Side-chain replacements in a minibinder against a Planctomycetota transcriptional regulator

This site, on a transcriptional regulator from Planctomycetota, poses a problem of mixed chemistry. A helix exposes leucine, methionine and isoleucine among charged side chains, and a strand beside it offers backbone hydrogen bonds. A binder has to cover the nonpolar surface while compensating the polar groups that it takes out of water.

The target sequence, possibly a single domain of the protein: MLPVVELVRTLRLQAMIRGYRFVTKIWVSVGRETGMPVDQYRHALSMELSGELFENCQIDCVEDDGAEIKLDRMEGILVLPKCSS

The starting 92-residue minibinder: NKVNPNGGSVFDFNDEKDVSEGLTELQKIIKDKERLRKMSLKELKELILDMKAFLRKVKKKGILKKQVKKAEKELKPLSKAYYKMTGLSDSQ

Nothing here has been assayed; all structures and effects on binding are a model's predictions.

At the start, the binder's first strand and the following loop pair with the backbone of target Asp72, Met74 and Gly76, while its third helix lies along the target helix. Every replacement is in the binder, and each mutant is made from the running best and compared with it.

The first mutant, p.Ser9Asn, is predicted to strengthen binding. On the binder strand, Ser9 hydrogen-bonds to target Arg18 and rests against target Tyr20 and Leu78. Asn9 keeps the Leu78 contact and the backbone-mediated bonds to target Tyr20 and Gly76, but lacks the Arg18 bond in this model. These contacts do not explain the gain. Asn9 is carried forward.

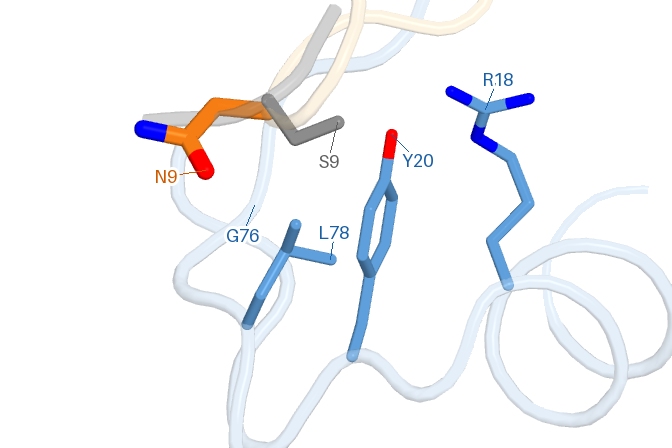
Close-up of p.Ser9Asn, with the old side chain in gray, the new one in orange, and target Arg18, Tyr20, Gly76 and Leu78 in blue. Only one of the repeated predictions is pictured each time, with dashes for its possible hydrogen bonds; the text counts only contacts that most of the models share.

With p.Leu26Met, in the first helix, predicted affinity is higher. Leu26 only grazes target Leu13 and Ile17, whereas Met26 settles against Leu13, although binder Asp50 loses its contact there. The longer, unbranched side chain probably reaches this nonpolar patch more easily. Met26 joins the running best.

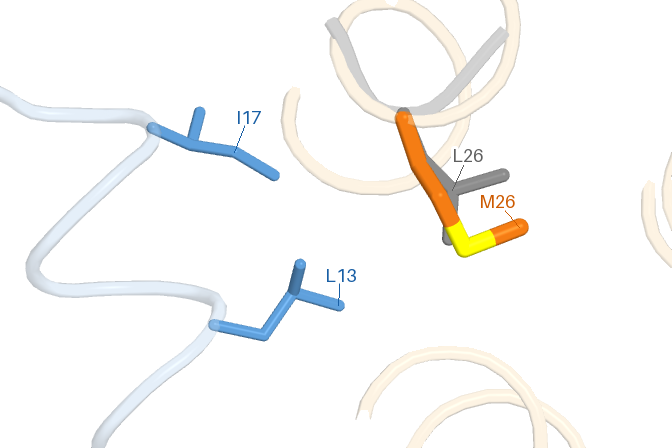
p.Leu26Met beside target Leu13 and Ile17.

The strand mutant p.Asn9Gln with p.Asp12Glu is expected to be a much weaker binder. Gln9 makes the same contacts as Asn9. Asp12 scarcely reaches target Asp72 and Arg73, while Glu12 forms a salt bridge with Arg73. Nothing in these contacts accounts for the loss, and neither replacement can be blamed alone. Both are discarded.

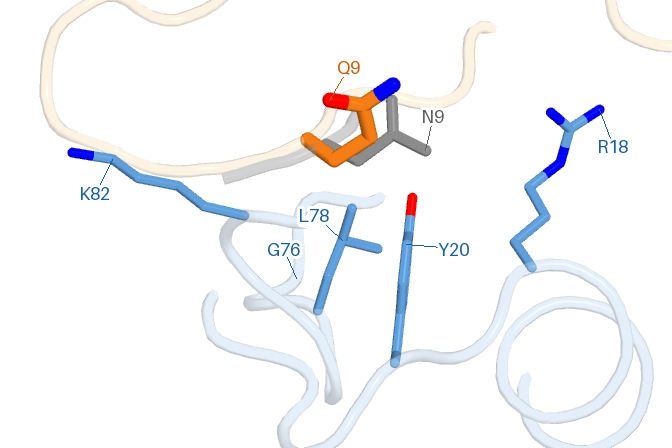
p.Asn9Gln with target Arg18, Tyr20, Gly76 and Leu78.

In the third helix, p.Leu47His is computed to be highly unfavorable. Both side chains lie against target Met16, so the contact persists while its chemistry changes. A polar imidazole is plausibly a poorer partner for methionine than an aliphatic group, and costlier to remove from water. Leu47 stays.

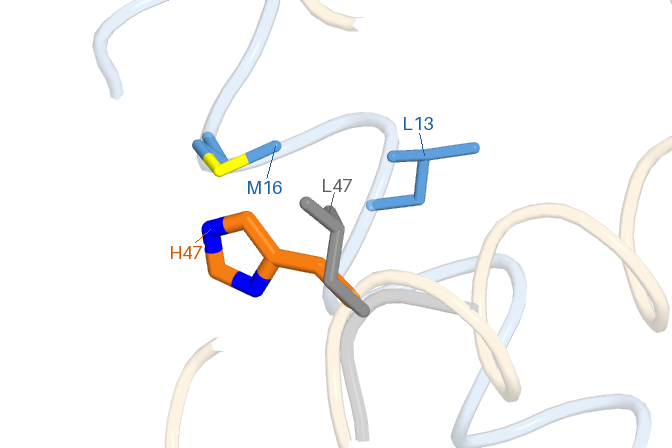
p.Leu47His near target Leu13 and Met16.

The replacement p.Phe11Asn is predicted to weaken binding greatly. Phe11 pairs its backbone with target Met74 and sets its ring against target Gln14, Arg18 and Met74. The mutant cannot be placed reliably on the target, so its contacts are unknown. A small amide probably cannot fill the space between target helix and strand as the ring does. Phe11 is retained.

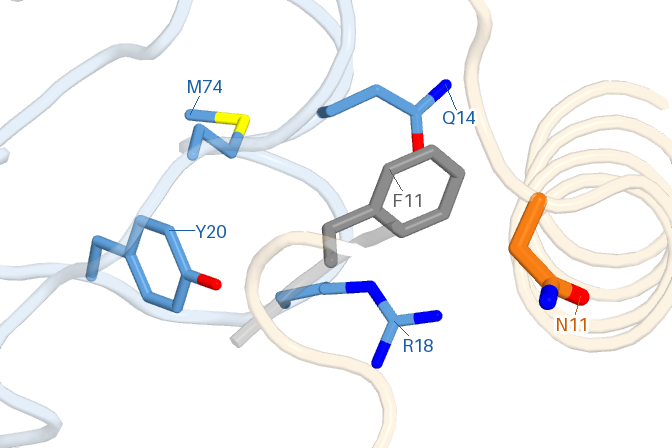
p.Phe11Asn laid onto the earlier design's pose, with target Gln14, Arg18, Tyr20 and Met74.

Predicted affinity is lower for p.Arg56Leu. From the third helix, Arg56 forms a salt bridge with target Glu6, which the shorter, neutral leucine hardly reaches. Loss of the charge pair is the likely cost, despite a new contact between binder Lys57 and target Leu7. Arg56 remains.

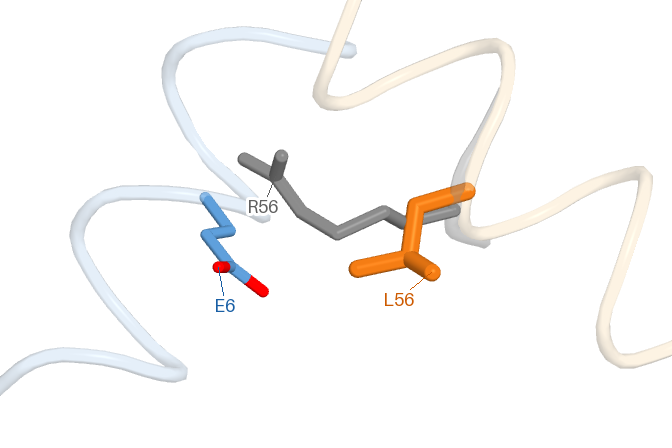
p.Arg56Leu opposite target Glu6.

Combining p.Leu49Arg and p.Met51Ala in the same helix gives a much lower predicted affinity. Arg49 lies against target Arg9, as Leu49 does, but brings two positive charges together, and binder Glu46 and Asp50 lose their salt bridges to that arginine. Ala51 gives up most of methionine's contact with target Leu13. Repulsion and lost packing could each contribute, and the pair is dropped.

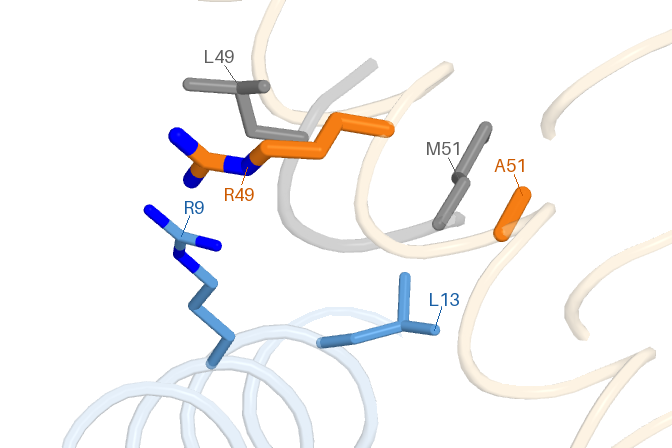
p.Leu49Arg and p.Met51Ala with target Arg9 and Leu13.

The mutant p.Met26Tyr is expected to be a far weaker binder. Met26 rests on target Leu13, but with tyrosine the model finds no dependable arrangement of the complex. Since leucine and methionine are both accommodated here, the rigid ring or its hydroxyl may not fit. The running best keeps Met26.

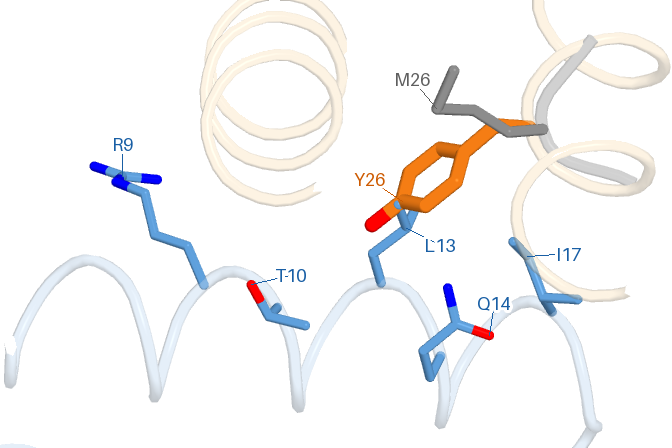
p.Met26Tyr superimposed on the earlier design's pose, with target Arg9, Thr10, Leu13, Gln14 and Ile17.

Back in the third helix, p.Phe54Asn is predicted to weaken binding. Phe54 spans target Thr10, Leu13 and Gln14, and Asn54 touches only Leu13. The smaller, polar side chain presumably covers too little of the target helix. Phe54 stays in place.

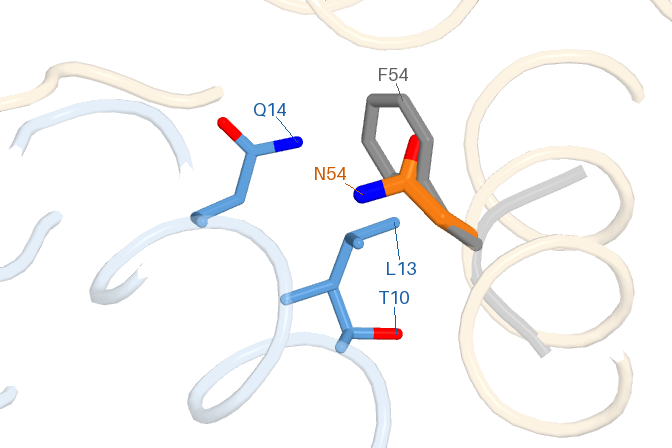
p.Phe54Asn against target Thr10, Leu13 and Gln14.

One turn along, p.Lys57Leu is computed to be favorable. Lysine and leucine both contact target Thr10, so the contacts alone give no clear reason. Leucine may offer similar packing without bringing a charged amine into the interface. Leu57 is carried forward.

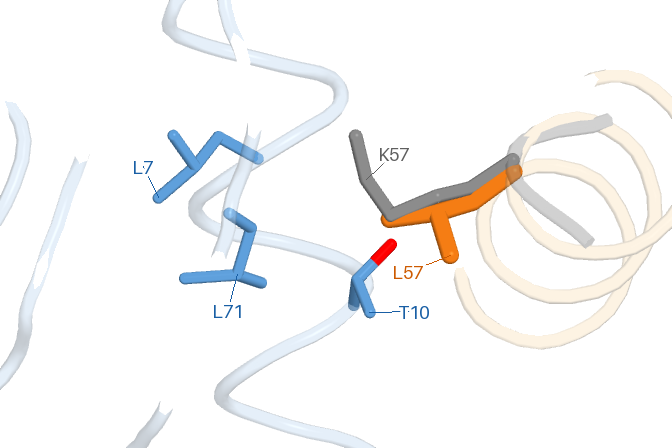
p.Lys57Leu among target Leu7, Thr10 and Leu71.

Together, p.Asn4Ser and p.Asp50Asn are predicted to strengthen binding. In the N-terminal loop, Asn4 has no lasting partner, whereas Ser4 hydrogen-bonds to target Glu75. In the third helix, Asn50 stays against target Arg9 and exchanges aspartate's salt bridge for a hydrogen bond. Binder Asn9 also gains hydrogen bonds to target Arg18 and Tyr20, although binder Val10 and Phe13 lose contacts with target Tyr20 and Leu11, respectively. The added polar bonds may explain the gain, but the credit cannot be divided. Both replacements enter the running best.

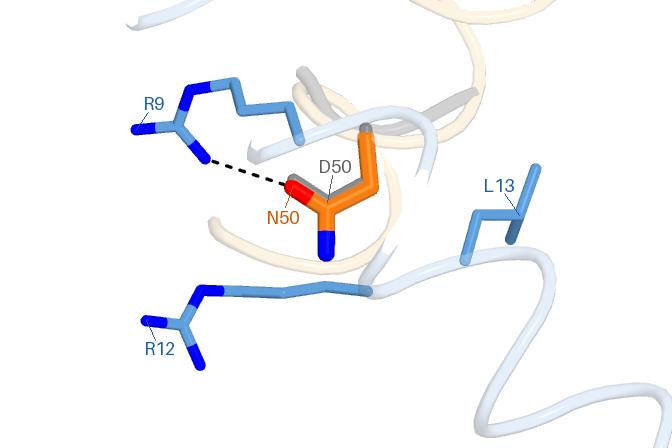
p.Asp50Asn with target Arg9, Arg12 and Leu13.

For p.Asn50Tyr with p.Lys61Ser, predicted affinity is much lower. Tyr50 spreads over target Arg9, Arg12 and Leu13 but lacks asparagine's hydrogen bond to Arg9. That arginine also loses its salt bridge with binder Glu46 and ends up near the like charge of binder Arg56. Position 61, farther along the helix, makes no persistent contact in either form. Disturbed pairing around target Arg9 is a plausible cause, though the two replacements are not separated. Neither is kept.

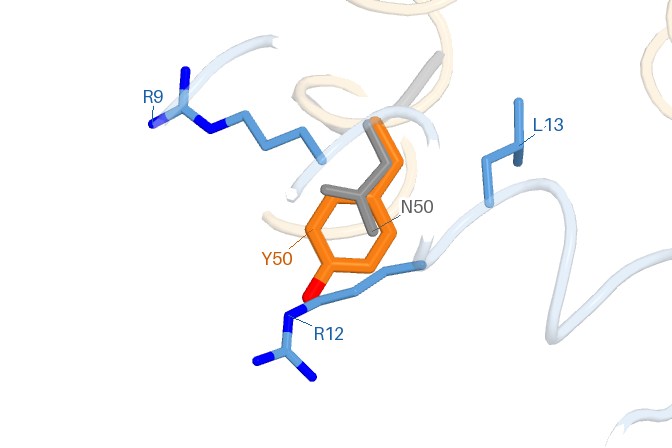
p.Asn50Tyr with target Arg9, Arg12 and Leu13.

The pair p.Asn14Lys and p.Asn50Trp is computed to be strongly unfavorable. In the running best, loop residue Asn14 hydrogen-bonds to target Asp72, and Asn50 to target Arg9. The mutant has no trustworthy bound structure. A bulky indole, an added positive charge or both could be responsible, and the two asparagines remain.

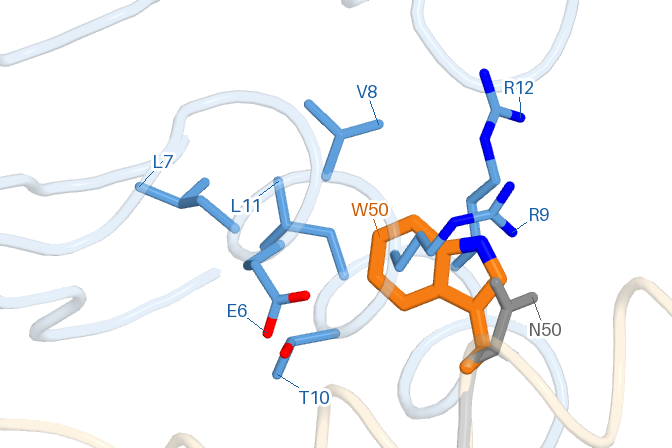
p.Asn50Trp laid onto the earlier design's pose, with target residues Glu6 through Arg12.

A mutant carrying p.Val10Thr and p.Asn50Asp is expected to be a weaker binder. On the strand, Val10 lies against target Arg73 and Glu75. Thr10 loses that packing, and its backbone-mediated bond goes to target Tyr20 instead of Arg18. Binder Asn9 also loses a hydrogen bond to target Tyr20 and its contact with target Leu78. Asp50 restores the salt bridge to target Arg9. A loosened strand may be the cost, but the return to aspartate could also matter. The running best is unchanged.

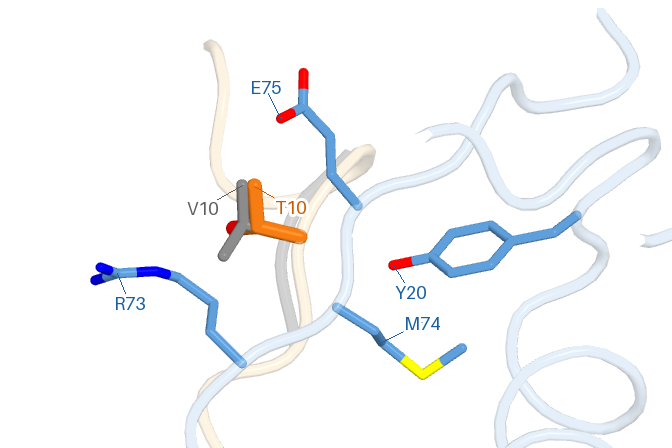
p.Val10Thr beside target Tyr20, Arg73, Met74 and Glu75.

The loop replacements p.Asn6Thr and p.Asn14Arg leave predicted affinity about the same. Asn6 only brushes target Glu75, and Thr6 has no stable partner. Arg14 trades asparagine's hydrogen bond to target Asp72 for packing against target Asp72 and Arg73, close to the latter's positive charge. Binder Ile29 gains contact with target Ile17. Gains and losses may cancel, and the pair is not adopted.

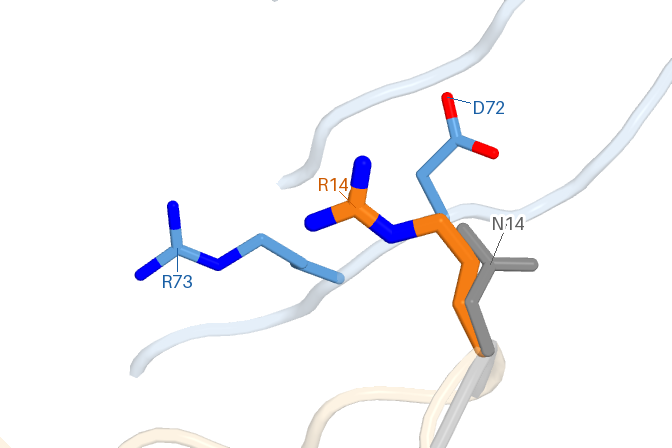
p.Asn14Arg next to target Asp72 and Arg73.

Introducing p.Phe13Tyr and p.Leu49Tyr is predicted to weaken binding substantially. From its loop, Phe13 contacts target Thr10, Gln14 and the stretch from Leu71 to Met74. Tyr13 keeps its backbone pairing but touches only target Leu71 and Asp72. Tyr49, like leucine, rests on target Arg9, while binder Asn9 loses hydrogen bonds to target Arg18 and Tyr20. The extra hydroxyl at position 13 may displace the ring from a snug site, although Tyr49 could share the blame. Both are set aside.

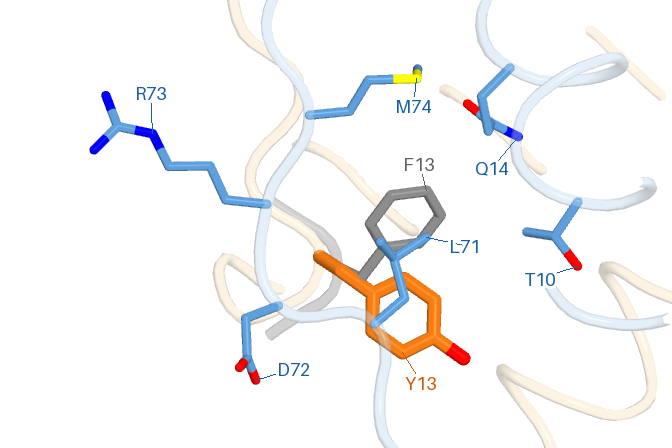
p.Phe13Tyr among target Thr10, Gln14, Leu71, Asp72, Arg73 and Met74.

The best design overall carries p.Asn4Ser, p.Ser9Asn, p.Leu26Met, p.Asp50Asn and p.Lys57Leu. Its predicted affinity is much higher than that of the starting design, and its interface is modelled with confidence.

Its sequence: NKVSPNGGNVFDFNDEKDVSEGLTEMQKIIKDKERLRKMSLKELKELILNMKAFLRLVKKKGILKKQVKKAEKELKPLSKAYYKMTGLSDSQ

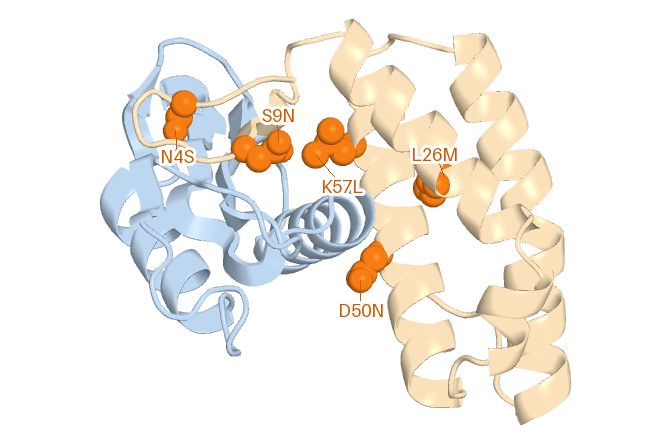
The whole final complex, with the target in pale blue, the binder in pale orange and the side chains that differ from the start as orange spheres.

The predictions favor a binder that pairs its backbone with the target strand and sets phenylalanines at positions 11 and 13 between that strand and the target helix. Around these rings, they favor binder Asn9 near target Arg18 and Tyr20, and the best design keeps Val10 against target Arg73 and Glu75. Along the target helix, the preference is for nonpolar side chains: binder Met26 and Phe54 on target Leu13, binder Leu47 on target Met16, and binder Leu57 on target Thr10 and Leu71. Binder Met51 also covers target Leu13, though its contribution is not isolated.

The target's charges are best met by complementary partners, with binder Arg56 facing target Glu6, binder Glu46 and Asn50 facing target Arg9, and binder Ser4 facing target Glu75. Ser4 and Asn50 are supported only as a pair. The predictions argue against asparagine at binder positions 11 and 54, histidine at 47, tyrosine at 26 and removal of the charge at 56. With less certainty, because the evidence comes from double mutants, they also disfavor hydroxyl groups at positions 10 and 13, lengthening positions 9 and 12 together, large aromatics at 50, and a positive charge beside target Arg9.